# Tuning a nanobody against a bacterial thioredoxin

The target was thioredoxin from Opitutaceae, a member of a family of small proteins that reduce disulfide bonds.

Target sequence: MESTSSLVSHATVADFASVALDASADRLVLVDFWAGWCGPCKAMSPVLDEIASTHPDTVKVVKVDVDSEQKLALDHGIRALPTLLLIKDRAVVKQLVGLQSAAAISEAVAAA

Starting nanobody: EVQLVESGGGLVQAGGSLRLSCVASGITIRDHGLAWYRQPPGNERDWVATIMRKLTLYADSVKGRFTVSRDNAKNTLYLQMNSLEPEDTATYYCWDNNDQIWGQGTLVTVSS

Here is the predicted structure of the unmutated complex.
């Protein structure tokens, strides 16, 4: 499966409001807090890539590296990795903590 | 075999201090996401603190009183608890994010 990196973006403290919060008016934004040392995060990454490529008009995936963007992790109370925040209309509507199956993420997206 | 073993709990008067230890065996905890949780009697586990490679986070109820740290040479996670209150009474568990394992817990009782 070919990665579609243009459908998945990395956010910084400087652009998070634009790429995640503002974007959440048009699409459900899945914010994935991750780190390079996090095995479960690496296992979840291809699931998120597939969701983004399958639903490009309704879902956007935004990644936040907690080692680079410590303030974002702190501000959102990230307690464990991976953590996936579902954001709609600038509000967090769901939080999924830990490794999630494709089915679990799809169910959460459908319910949002 | 991978294990996390907590110690250092006990009976302490309000205003007192304790230091909890969590020794890991069968894994190396360097660069792991690690956390402390606590389970008050008759309640669910509550998050207390998380330590990652470049950041630490605390529950609002413990900020300024508790400090999480690690000693990679001893493969040990610590929780320094100061200014203890009766509401801190709980079984304290350590958790390793990378391996998704819990310790067995250590009881802390804070008397008024």
């Amino acid at each position: 499966m070919e990665s579609t990196s243009s459908l998945v973006s990395h956010a910084t403290v400087a652009d998070f409001a634009s790429v995640a919060l503002d974007a959440s008016a048009d699409r459900l934004v899945l914010v994935d807090f991750w780190a390079g040392w996090c095995g479960p995060c690496k296992a979840m990454s291809p699931v998120l890539d597939e969701i983004a490529s399958t639903h490009p008009d309704t879902v956007k995936v935004v990644k936040v590296d907690v080692d680079s963007e410590q303030k974002l992790a702190l501000d959102h109370g990230i307690r464990a990795l991976p953590t996936l925040l579902l954001i709609k209309d600038r509000a967090v509507v769901k939080q999924l903590v830990g490794l999630q199956s494709a089915a679990a993420i799809s169910e959460a997206v459908a319910a949002a | 075999e991978v294990q996390l073993v907590e110690s250092g709990g006990g009976l302490v008067q309000a205003g007192g201090s304790l230091r909890l230890s969590c020794v890991a065996s069968g894994i190396t905890i360097r660069d792991h996401g690690l956390a402390w949780y606590r389970q008050p009697p008759g309640n669910e586990r509550d998050w207390v603190a998380t330590i990652m490679r470049k950041l630490t986070l605390y529950a609002d109820s413990v900020k300024g009183r508790f400090t999480v740290s690690r000693d990679n040479a001893k493969n040990t996670l610590y929780l320094q608890m100061n200014s203890l209150e009766p509401e801190d009474t709980a079984t304290y568990y350590c958790w390793d994010n990378n391996d998704q394992i819990w310790g067995q817990g250590t009881l802390v009782t804070v008397s008024s």

Numbering runs sequentially along each chain, without an antibody scheme. The target site comprised the W37–P40 segment, V66 and D67, a helix bearing Q70, A73 and L74, and the G77–L81 loop. The binder approached mainly through its CDR2 and CDR3 loops.

All structures and binding changes described here were computed, not observed. Each round altered the working design, meaning the best binder so far.

## Round 1: L57F

In CDR2, L57 rested against target L74 and G77. With phenylalanine there, the design ranked far lower and was dropped. No reliable pose emerged, so contacts could not explain the loss, though the ring may have been too bulky.

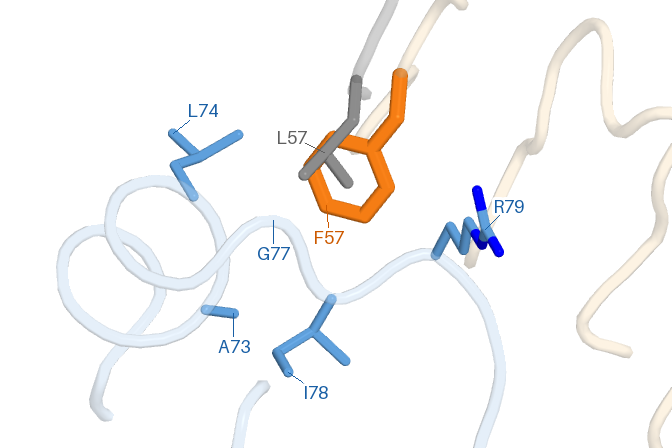
L57F near target L74, G77 and I78, with the old side chain gray, the new one orange and target residues blue. The close-ups each come from a single predicted structure, whose polar contacts are dashed; some don't hold up in repeat predictions, and the text doesn't count them.

## Round 2: T50N

T50 in CDR2 lay against target R79 and hydrogen-bonded to its backbone. The calculation disfavored asparagine, so threonine stayed. The variant could not be placed confidently; perhaps asparagine, although also polar, lacked the geometry for that bond.

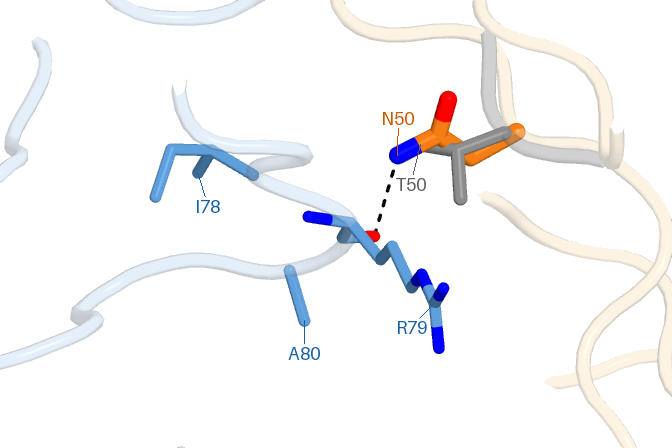
T50N beside target I78, R79 and A80.

## Round 3: L55V+L57I

These CDR2 leucines faced the target, L55 touching its Q70 and L57 its L74 and G77. The pair gave a predicted gain and became the working design. V55 and I57 both met target L74, and I57 also reached I78. Binder Q100 gained contact with target P40, while binder N97 left target A80. Beta-branched side chains may have fitted this hydrophobic patch better, but neither change was tested alone.

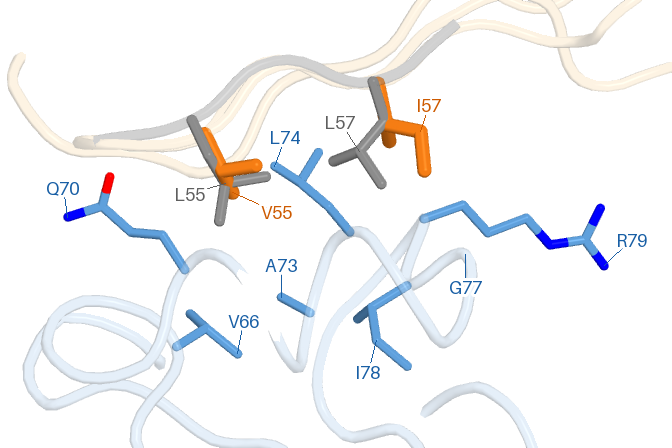
L55V+L57I with target Q70, L74, G77 and I78.

## Round 4: I57W

I57 now sat against target L74 and I78. Tryptophan was expected to make a much weaker binder and was discarded. Its pose was uncertain, as phenylalanine's had been, suggesting little room for aromatic rings here.

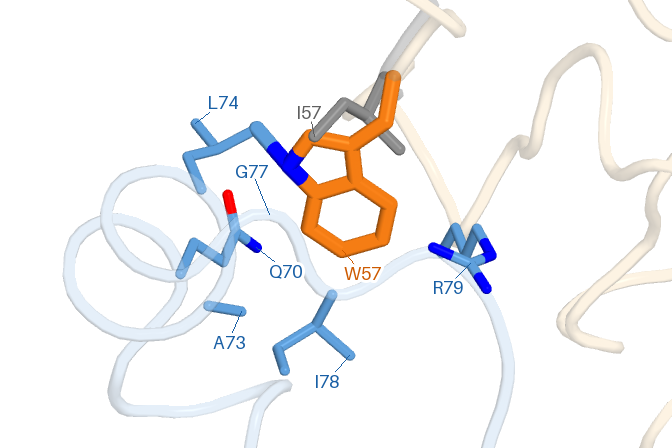
I57W near target L74, I78 and R79.

## Round 5: G33V

G33 in CDR1 only grazed target W37. The modelled interaction got weaker with valine, and glycine remained. V33 contacted target W37 and L81, but binder N97 lost its packing on L81, and binder N98 lost its packing and hydrogen bond with W37. The added side chain probably displaced useful CDR3 contacts.

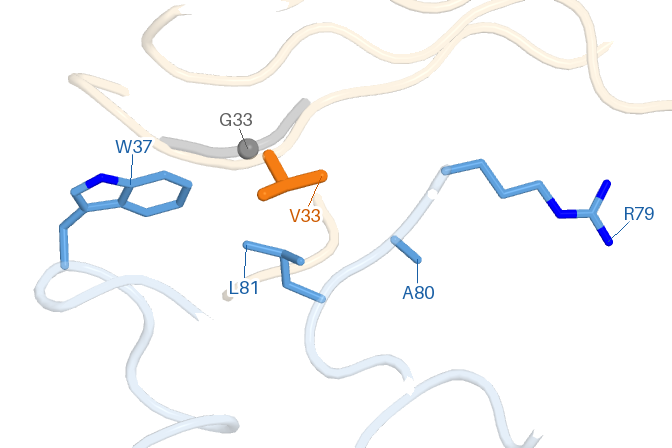
G33V facing target W37 and L81.

## Round 6: V55Y

V55 leaned on target L74. The tyrosine variant ranked far higher and became the working design. Y55 spanned target V66, Q70, A73 and L74 and hydrogen-bonded to the I78 backbone. Binder M52 and I57 also picked up target A80 and R79, respectively. Tyrosine likely suited this spot because its ring could cover nonpolar surface while its hydroxyl could satisfy a backbone group.

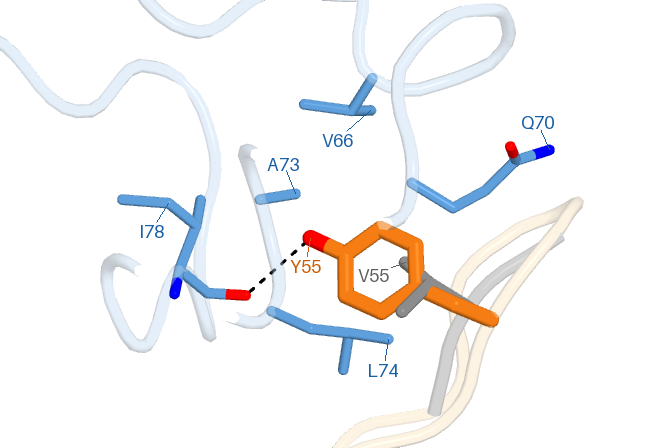
V55Y among target V66, Q70, A73, L74 and I78.

## Round 7: H32S

H32 in CDR1 made only glancing contact with target W37. Serine was favored by the calculation and carried forward. It too scarcely reached W37, so the contacts left the gain unexplained.

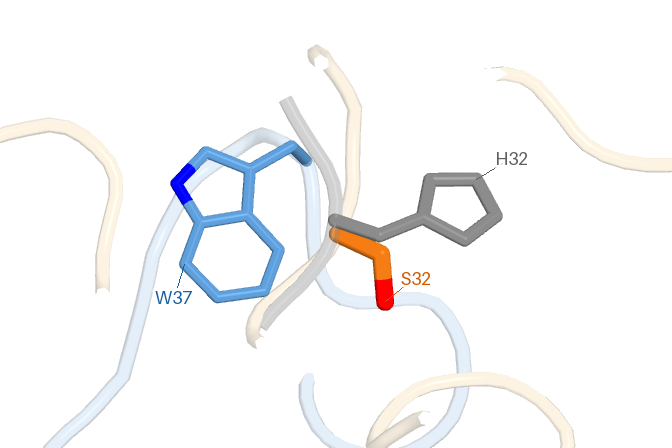
H32S near target W37.

## Round 8: R53W

R53 in CDR2 had initially formed a salt bridge with target D67, but by now only rested on target W37. Tryptophan brought a large predicted loss and was rejected. W53 met target D67 instead, and binder K54 lost both D67 and Q70. Binder Y55 gave up target V66 while adding contacts with A73 and I78. The ring apparently disturbed its CDR2 neighbours.

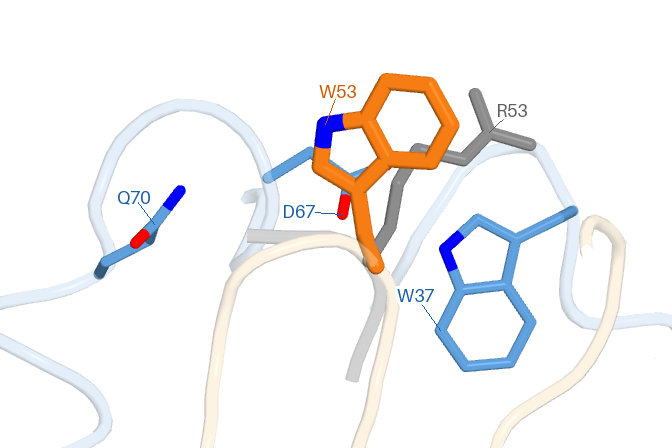
R53W with target W37, D67 and Q70.

## Round 9: N97T

In CDR3, N97 nestled against target L81 and hydrogen-bonded to its backbone. Threonine ranked lower, leaving the working design unchanged. It kept the bond but lost the packing, which suggested that the bond alone was insufficient.

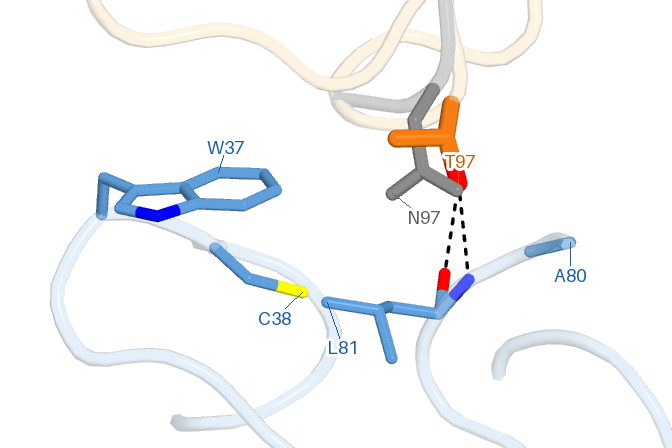
N97T beside target A80 and L81.

## Round 10: D31N+N97E

D31 in CDR1 by now only brushed target W37, while N97 held target L81. This pair was disfavored by the calculation and set aside. N31 stayed peripheral, and E97 traded L81 for target A80, which binder W95 lost. Binder N98 left target W37 to bond with the G39 backbone. Glutamate's length or charge may have unsettled CDR3, although its effect was not isolated.

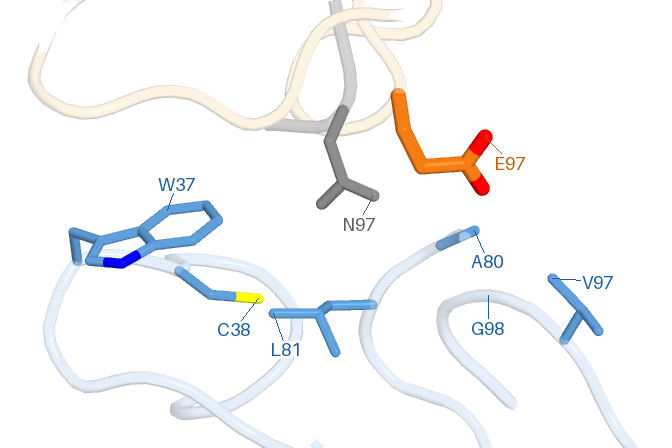
N97E near target W37, A80 and L81.

## Round 11: R53H

R53 still lay on target W37. With histidine, the design was expected to be a weaker binder, so arginine stayed. H53 retained W37 and added packing and a hydrogen bond with target D67, while binder N98 shifted its packing from W37 to target P40. Arginine's flexibility or positive charge may have mattered more than the added contacts.

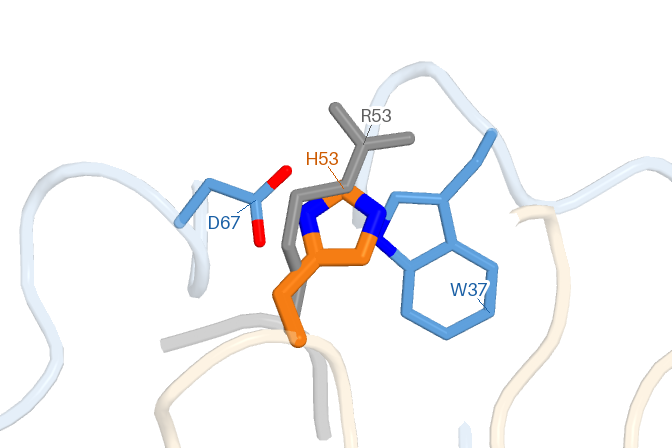
R53H with target W37 and D67.

## Round 12: Y55S+T56V

Y55 covered the target patch from V66 to L74 and bonded to I78; its neighbour T56 hardly touched L74. The modelled interaction got much weaker, and neither change was kept. S55 reached only target Q70, V56 made no lasting contact, and binder M52, I57 and N98 shifted or lost contacts. Removing the ring was the likeliest cause, although the changes came together.

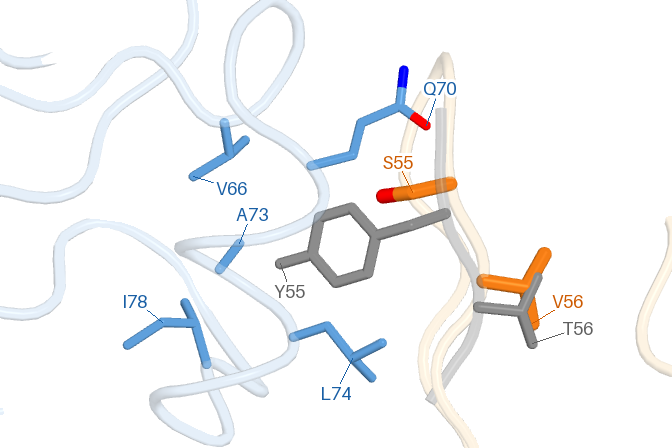
Y55S+T56V near target V66, Q70, L74 and I78.

## Round 13: M52V

M52 in CDR2 bridged target W37, A80 and L81. Valine ranked far lower and was not adopted. Only the W37 contact survived, presumably because a short, branched side chain could not span the gap as flexible methionine did.

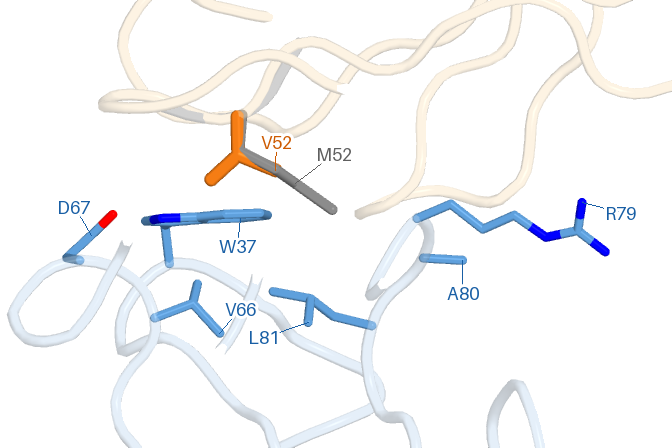
M52V among target W37, A80 and L81.

## Round 14: T56V+N98D

T56 skimmed target L74, while N98 in CDR3 touched target W37 and bonded to its backbone. The variant ranked about the same, and the working design stood. V56 remained marginal; D98 contacted target W37, C38 and P40 and bonded to the G39 backbone. One backbone bond may simply have replaced another.

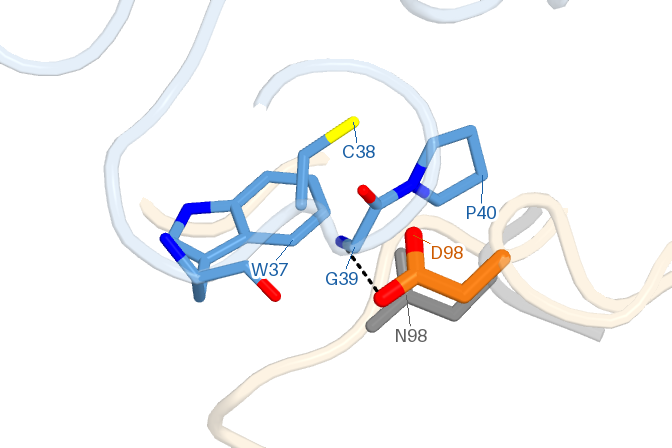
N98D beside target W37, C38, G39 and P40.

## Round 15: D31I+G33T

Both CDR1 residues lay at the fringe of target W37. A large predicted loss followed, and the pair was dropped. No dependable pose was found. Crowding at position 33 would fit the G33V result, but D31I could also have contributed.

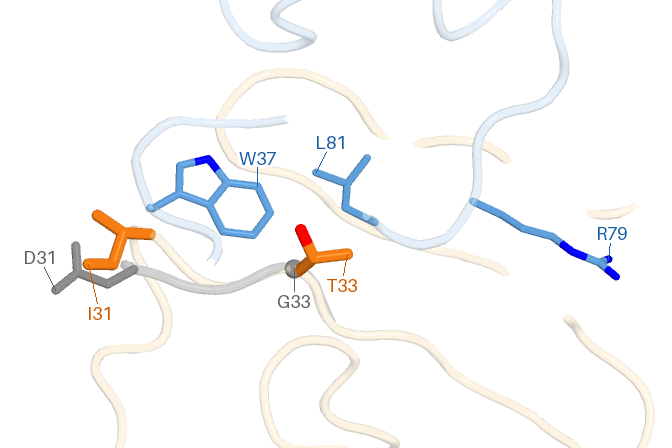
D31I+G33T laid onto the earlier design's pose, near target W37, R79 and L81.

## Round 16: N97Y

N97 again began with its packing and backbone bond to target L81. The calculation strongly disfavored tyrosine, so asparagine remained. Y97 instead touched target A80 and bonded to the R79 backbone. Binder W95 lost A80, and binder N98 moved its bond from target W37 to G39. The ring probably forced CDR3 into a poorer arrangement.

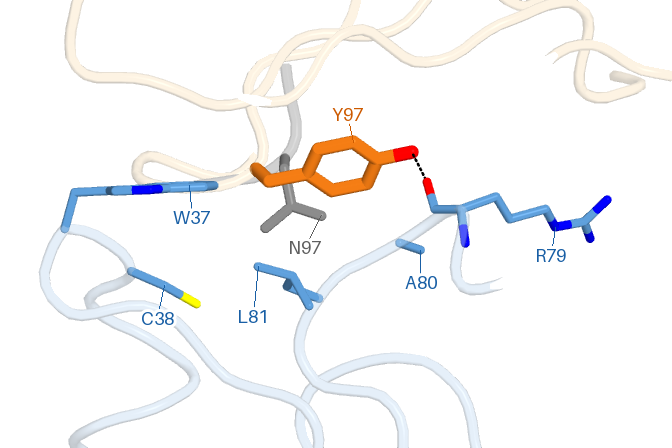
N97Y near target R79, A80 and L81.

## The final design and what the target wants

The best design came from round 7, carried H32S+L55Y+L57I, and ranked far higher than the start, with a confidently predicted interface.

Final sequence: EVQLVESGGGLVQAGGSLRLSCVASGITIRDSGLAWYRQPPGNERDWVATIMRKYTIYADSVKGRFTVSRDNAKNTLYLQMNSLEPEDTATYYCWDNNDQIWGQGTLVTVSS

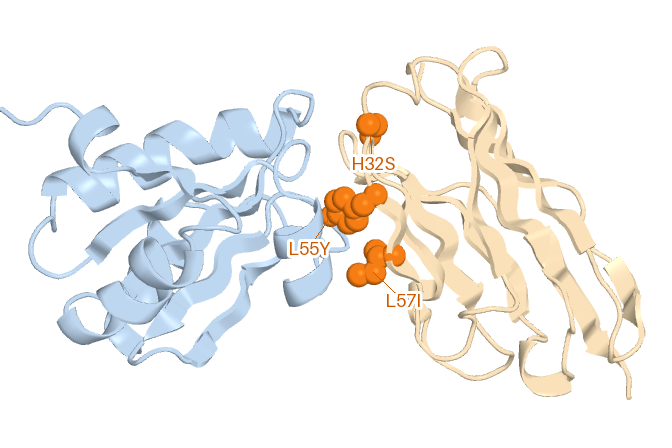
The final complex, with the target pale blue, the binder pale orange and side chains that differ from the start as orange spheres.

The predictions favored an interface carried by CDR2: tyrosine at binder position 55 against the target helix, a long hydrophobic methionine at 52 between target W37 and L81, and an aliphatic residue at 57. Arginine at 53 was preferred to either ring tried.

They also favored compact polar residues that both packed and bonded to the target backbone: binder T50 at target R79, and binder N97 at target L81. Position 98 appeared to accept asparagine or aspartate. Binder W47, K54 and W95 supplied further contacts but were never varied. In CDR1, serine at 32 and glycine at 33 were preferred.

The calculations argued against aromatic rings at 53, 57 and 97, shorter side chains at 52 and 55, and new contacts gained at the expense of CDR3's hold on target L81.